Engineer: The target is an HPr family phosphocarrier protein from Acetobacteraceae: MSQDLFVRELRIVNRLGLHARAAAKLVTTAEGYEAETTVERAGNVVSALSIMGLMMLGAGEGETILVRSHGQQAREALEAVVALISDGFGERD

The starting binder is a nanobody: QVQLQESGGGTVQPGGSLKLSCSAAPEFISSATTMGWFRQAPGQEREFVAGIRLRRGRTYYADSVKGRFTISRDNAMNAVYLQMNSVKAEDTAVYYCAAEIRRRRSTVSSYQIYWGQGTQVTVSS

The predicted pose of the binder on its target:
Amino acid sequence: MSQDLFVRELRIVNRLGLHARAAAKLVTTAEGYEAETTVERAGNVVSALSIMGLMMLGAGEGETILVRSHGQQAREALEAVVALISDGFGERD
Amino acid sequence: QVQLQESGGGTVQPGGSLKLSCSAAPEFISSATTMGWFRQAPGQEREFVAGIRLRRGRTYYADSVKGRFTISRDNAMNAVYLQMNSVKAEDTAVYYCAAEIRRRRSTVSSYQIYWGQGTQVTVSS
Repeated sequence: MSQDLFVRELRIVNRLGLHARAAAKLVTTAEGYEAETTVERAGNVVSALSIMGLMMLGAGEGETILVRSHGQQAREALEAVVALISDGFGERD
Repeated sequence: QVQLQESGGGTVQPGGSLKLSCSAAPEFISSATTMGWFRQAPGQEREFVAGIRLRRGRTYYADSVKGRFTISRDNAMNAVYLQMNSVKAEDTAVYYCAAEIRRRRSTVSSYQIYWGQGTQVTVSS
């Protein structure tokens, strides 16, 4: 169980946070892997494959989120999602 | 075939109230995990307004509407409502009902979102 789980704590760095375009990029990135990836903010956990879930989190700039992945490609999924979030979803200006 | 039907849109004065309804087929609602409302003003990105988790009824709101809008559901009528109170000019938009259904294809879940056709809300003095 714990051997298959990868976790990273991240801070949102783009001004608009997890808005619609950012959420869509996260879904596209996470769905490319055989893994269940979740995002947590303030005790609310949602699937990284759920656009509605991601937007309902309300994660804004400067807020801390936890990203978890488990499954056959959990490490790869987490690394890709971390890279996307750390890059500010390509929206850093 | 239309699976989500919005109604209740119209013109309302600033500070006024309006109630939106979204109805869906019973089989569709039994499969949905989440329903909610999004809105889109001209030239703007579609934004989240309010959502409700259908299993346990937990509600979620965008910061811009928190305390003013209330989402609720009526299982008997297969409907979800958005009560809009203390409306402001910035609430003017097309409001879309949305439902998300979880699909399982293997060991990983996937989700599909369905949209209504939209209903116009105009806040004008």

How does it sit?

Analyst: All structures and outcomes here are computed predictions, so real binding may differ. Numbering is sequential along each chain, not an antibody scheme.

The nanobody gathers around three helical target methionines, M52, M55 and M56, using T34 in CDR1, framework F38 and F48, Y60 in CDR2, and A98 and I113 in CDR3. Also in CDR3, E100 hydrogen bonds to target S50 and the I51 and M52 backbone, while Y111 lies against target S47, L49 and S50. Binder E45, R58 and T107 add hydrogen bonds.

Engineer: What does Y60R+T107N do?

Analyst: It is predicted to be beneficial and becomes the parent. Like the tyrosine, R60 rests on target M56, but it also reaches target G58 and hydrogen bonds to the M55 backbone. Arginine suits the exposed carbonyls near a helix end. N107 gives up threonine's bond to target E34, though the two effects cannot be separated.

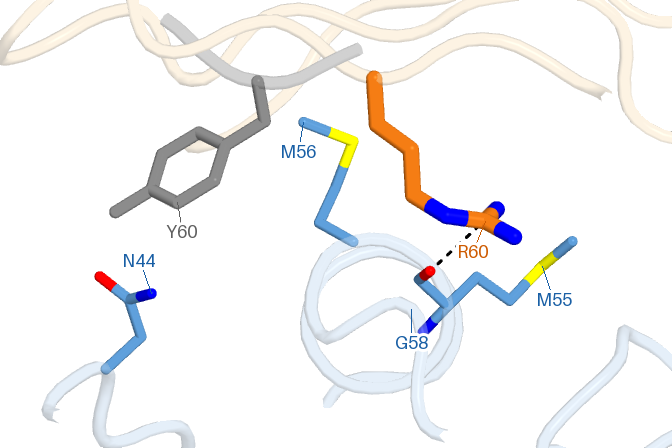
Y60R with target M55, M56 and G58, showing the old side chain in gray, the new in orange and target residues in blue. Each close-up shows one of several predicted models, with close polar atoms joined by dashes; the discussion ignores those that don't recur across predictions.

Engineer: And R53Y+R58S+S109L?

Analyst: This mutant ranks lower. In CDR2, Y53 adds backbone bonds to target G53 and L57, while S58 trades arginine's bond to the target M56 backbone for one to N44. In CDR3, L109 settles against target L49. Binder F48 and A98 lose contact with target M55 and M52 respectively, which may outweigh the gains.

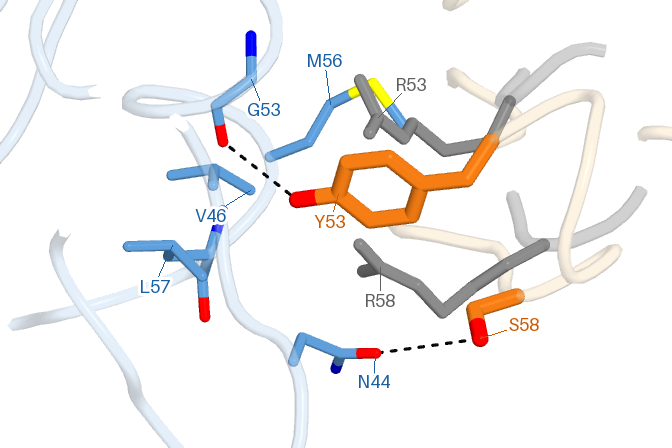
R53Y+R58S with target N44, V46, G53, M56 and L57.

Engineer: What about R58S+N107S?

Analyst: Computed binding goes down. Position 107 only grazes the target either way. S58 loses arginine's contact with target N44 and its bond to the M56 backbone, so the shorter reach there is the likelier cause.

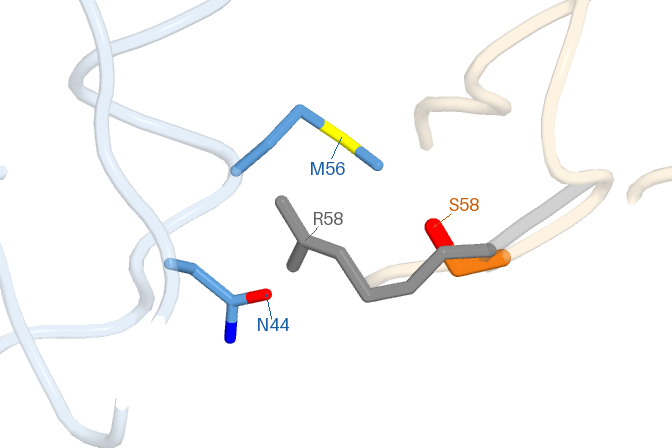
R58S with target N44 and M56.

Engineer: How does R53Y+S109L fare?

Analyst: It is a poorer predicted binder. Y53 leans on target M56 as arginine does, and L109 hardly reaches target L49. Binder R58, though unchanged, loses its hold on target N44 and M56, suggesting an indirect cost.

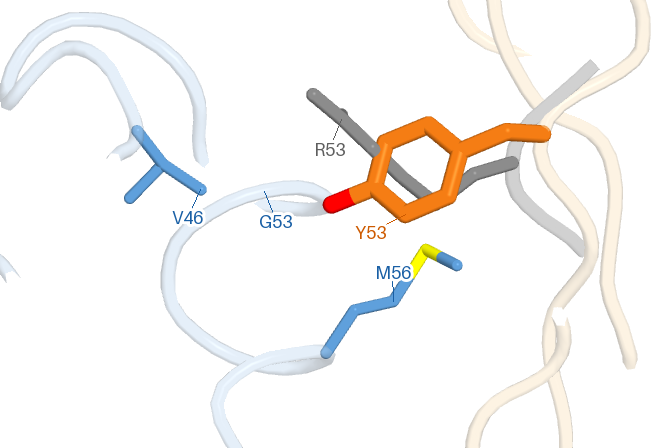
R53Y with target V46, G53 and M56.

Engineer: What happens with T59I+A98W?

Analyst: It is predicted to be strongly deleterious, and no reliable pose emerges. In the parent, T59 only brushes target M56, while little A98 sits against target M52. Tryptophan may simply not fit there.

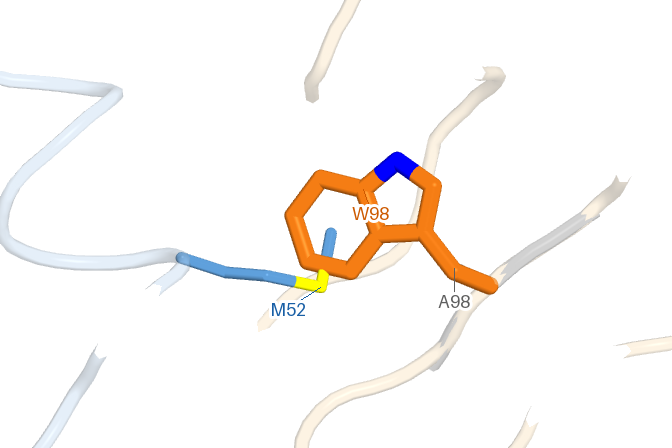
A98W laid onto the parent's pose, with target M52.

Engineer: And T34S+S109L?

Analyst: Computed binding goes up, making this the parent. Lacking threonine's methyl, S34 keeps target M52 but releases M56, and binder F38 gains contact with that M52 as binder A98 loses it. L109 only skims target E36 and L49. The methionine may sit more comfortably, but neither substitution is isolated.

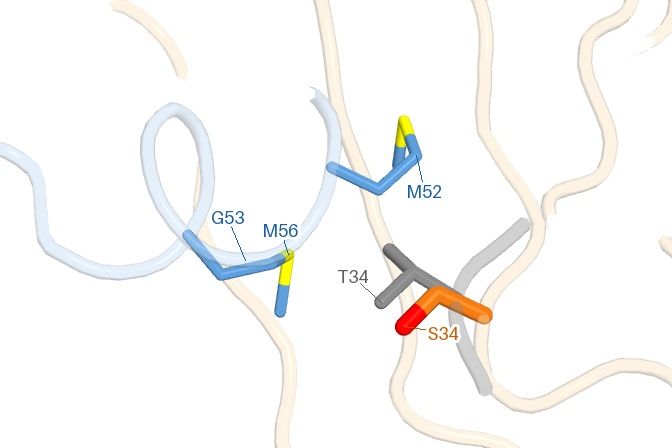
T34S with target M52, G53 and M56.

Engineer: What does G51Y+R53P+Y111T give?

Analyst: It ranks far lower, and the pose moves. Y51 puts a ring against target M52 and M56 where glycine leaves space, P53 leaves target M56, and T111 exchanges tyrosine's broad packing for a bond to the target L49 backbone. Binder E45 also loses the parent's salt bridge to target R21. Crowding in CDR2 and a lost CDR3 support may both contribute.

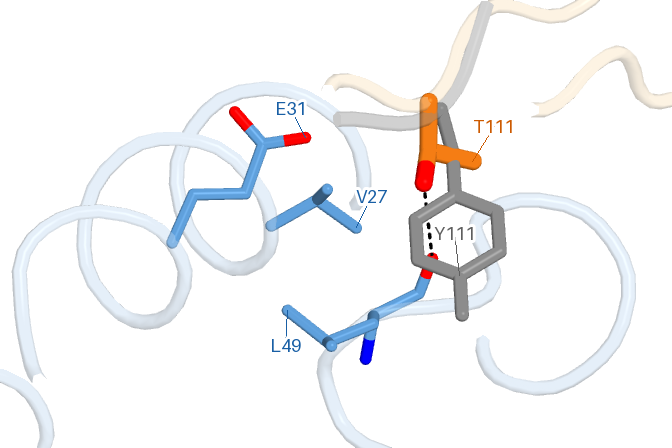
Y111T with target V27, E31 and L49, the parent laid onto the new pose.

Engineer: How about R53F+E100R?

Analyst: It is predicted to weaken binding greatly, leaving no trustworthy pose. The parent's E100 carboxylate can accept hydrogen bonds from target S50 and the I51 and M52 backbone. Arginine, a positive donor, cannot do that job, which plausibly matters more than changing target M56's partner at binder position 53.

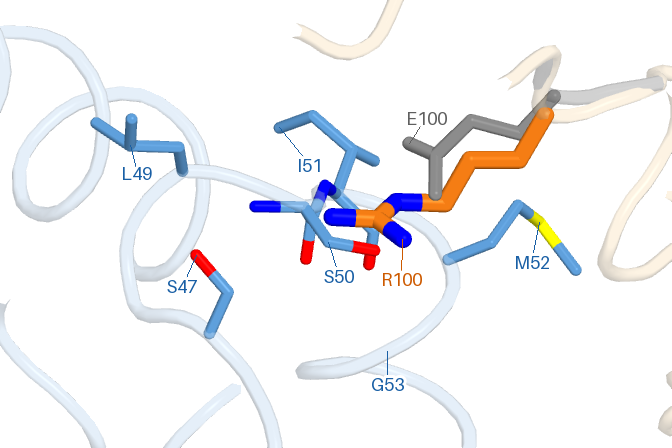
E100R laid onto the parent's pose, with target S50, I51 and M52.

Engineer: And R60I+Y111F?

Analyst: Computed binding drops sharply. I60 still touches target M56 but loses G58 and the M55 backbone bond. F111 retains target L49 and S50 but loses S47. Both substitutions remove a polar tip, suggesting that hydrophobic contact alone is insufficient at one or both sites.

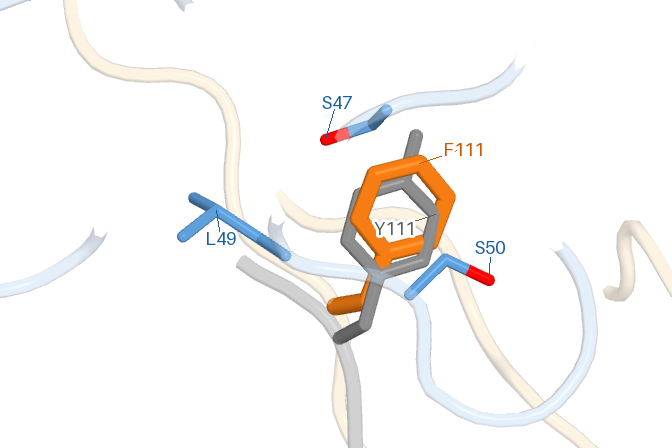
Y111F with target S47, L49 and S50.

Engineer: What comes of R53Y+T59L+E100S?

Analyst: The mutant is a much poorer predicted binder. Y53 gains backbone bonds to target G53, M56 and L57, and L59 has no stable contact. S100 still touches target M52 but lacks glutamate's hydrogen bonds, and binder R60 loses its bond to target M55. The new bonds apparently cannot replace the old.

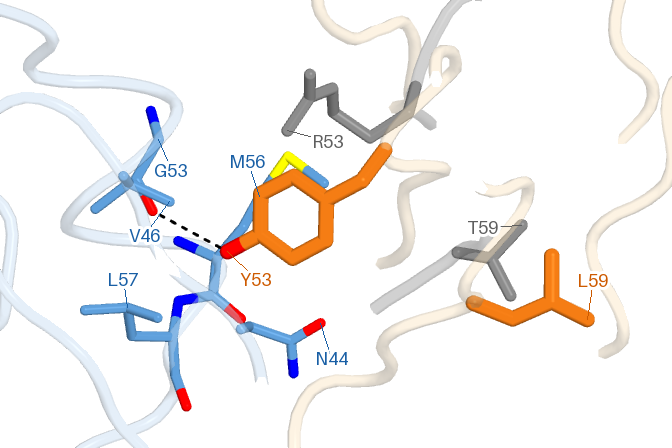
R53Y+T59L with target N44, V46, G53, M56 and L57.

Engineer: What about S34L+Y111S?

Analyst: It is predicted to be highly deleterious. L34 spreads from target M52 onto M56, while S111 scarcely reaches the target L49 and S50 surface that tyrosine covers. The binder shifts, and its F48 and R60 lose their contacts with target M55. Added bulk, the missing ring or both could be responsible.

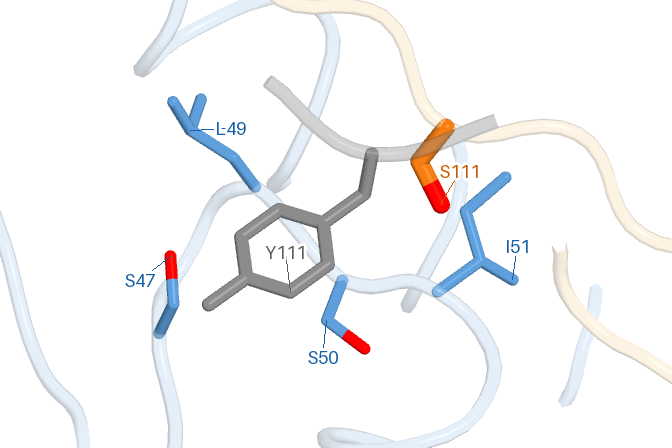
Y111S with target S47, L49, S50 and I51.

Engineer: And S34A+R60Y?

Analyst: This ranks much lower. A34 touches target M52 as serine does. Y60 keeps target M56 but gives up G58 and the M55 backbone bond, the more visible explanation, although serine's hydroxyl might matter too.

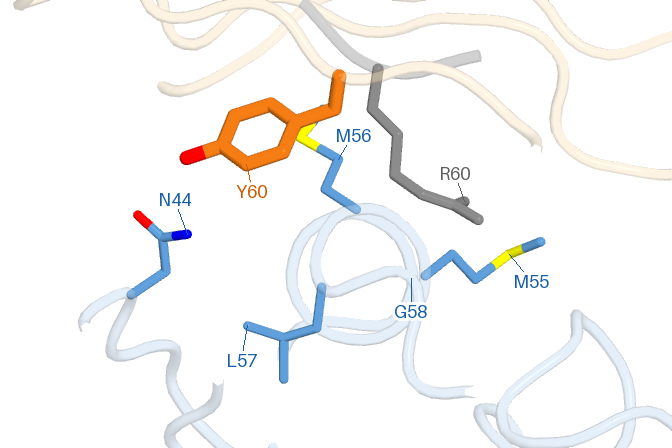
R60Y with target M55, M56 and G58.

Engineer: How does S31R+A32L+R53Y fare?

Analyst: It is predicted to strengthen binding and becomes the parent. CDR1 positions 31 and 32 make no lasting target contact before or after, and Y53 takes arginine's place against target M56. The backbone of binder L109 gains a hydrogen bond to target E36. Otherwise the contacts explain little, and R53Y also occurs in lower-ranking mutants.

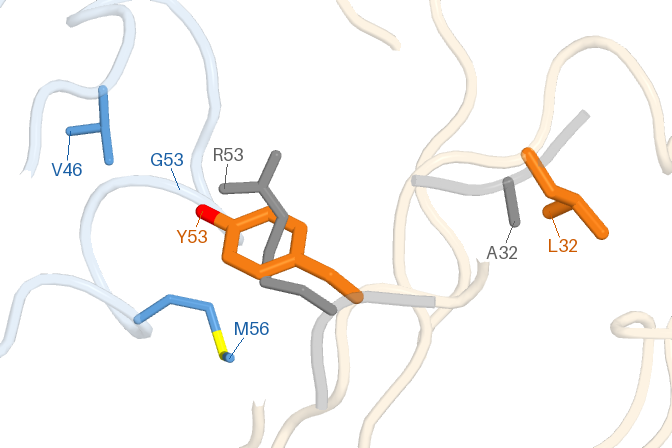
A32L+R53Y with target V46, G53 and M56.

Engineer: What does R60Y+L109S do?

Analyst: It is predicted to weaken binding. S109 preserves the bond to target E36, which uses the binder's backbone. Y60 covers target M56 and G58 but makes no bond to the M55 backbone, again suggesting that this bond matters.

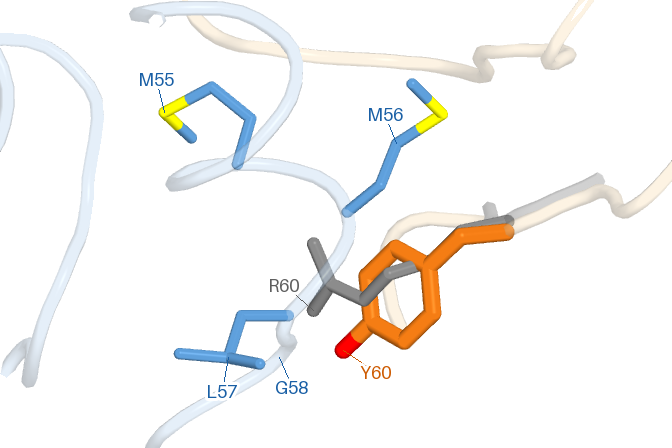
R60Y with target M55, M56, L57 and G58.

Engineer: And S34M+L109N?

Analyst: Computed binding falls steeply. M34 extends beyond target M52 to G53, and N109 loses the bond to target E36. Binder R60 lets go of target G58 and the M55 backbone, so bulk at position 34 may be disturbing the neighbouring fit.

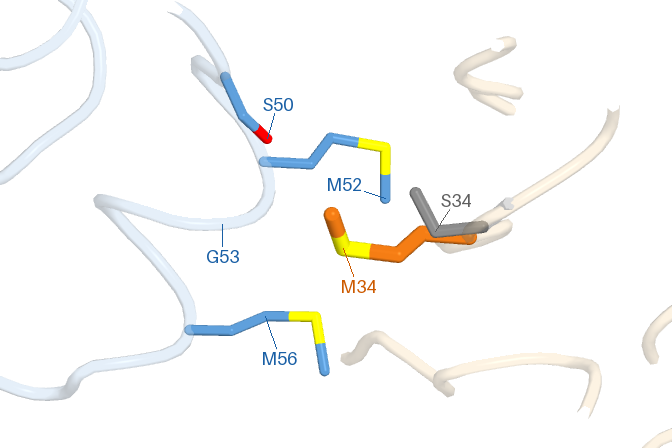
S34M with target S50, M52, G53 and M56.

Engineer: What happens with G51E+Y53L?

Analyst: It ranks far below the parent, with no dependable pose. Binder G51 lies close to target M52 and M56, so glutamate would probably push bulk and charge into a greasy patch. Replacing the Y53 ring beside target M56 may add to the cost.

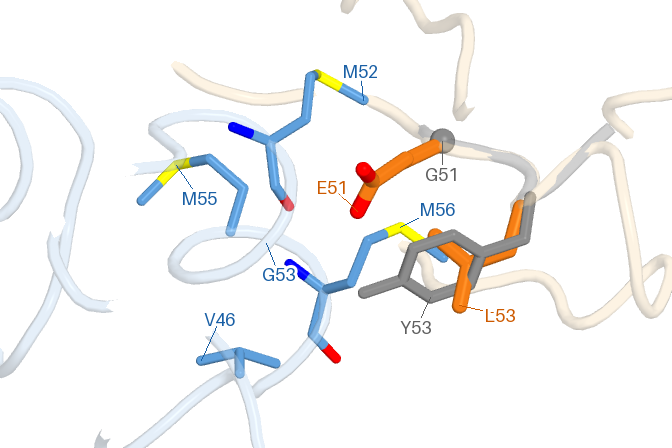
G51E+Y53L laid onto the parent's pose, with target M52, M55 and M56.

Engineer: How about L32A+Y53R+R60Y?

Analyst: It is a far poorer predicted binder. Position 32 still has no stable contact, R53 only brushes target M56, and Y60 loses target G58 and the M55 backbone bond. Binder S34 and L109 also lose their respective holds on target M52 and E36, suggesting a wider loosening.

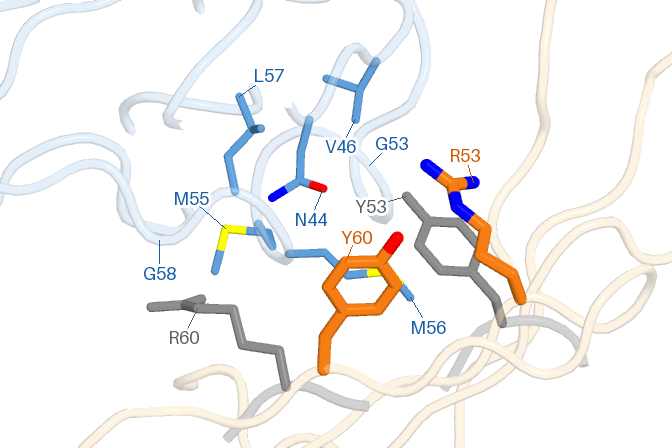
Y53R+R60Y with target V46, G53, M55, M56 and G58.

Engineer: Which design ranks highest overall?

Analyst: The one carrying S31R+A32L+T34S+R53Y+Y60R+T107N+S109L, a far better predicted binder than the start: QVQLQESGGGTVQPGGSLKLSCSAAPEFISRLTSMGWFRQAPGQEREFVAGIYLRRGRTRYADSVKGRFTISRDNAMNAVYLQMNSVKAEDTAVYYCAAEIRRRRSNVLSYQIYWGQGTQVTVSS

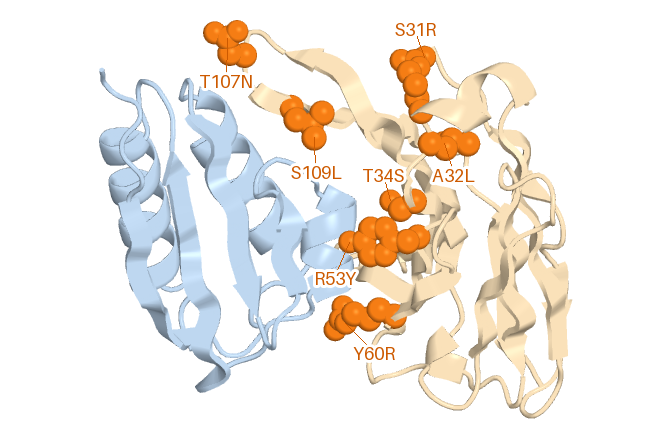
The final complex, with the target pale blue, the binder pale orange and side chains that differ from the start as orange spheres.

Engineer: What does this target want from a binder?

Analyst: Every mutant combines substitutions, so the role of each position is inferred. The predictions favor hydrophobic cover for target M52, M55 and M56, supplied by binder F38, F48, Y53 and I113, with small residues at binder positions 34, 51 and 98 leaving room.

Around that patch, they favor glutamate at 100 to bond with target S50 and the adjoining backbone, arginine at 60 to reach the target M55 backbone, and tyrosine at 111 across target S47, L49 and S50. At the edges, binder E45 pairs with target R21, binder V108 lies along target E34 to E36, and the binder L109 backbone bonds to target E36.

The predictions argue against bulk at 34, 51 or 98, charge at 51, and replacing R60, E100 or Y111, even when new contacts appear elsewhere.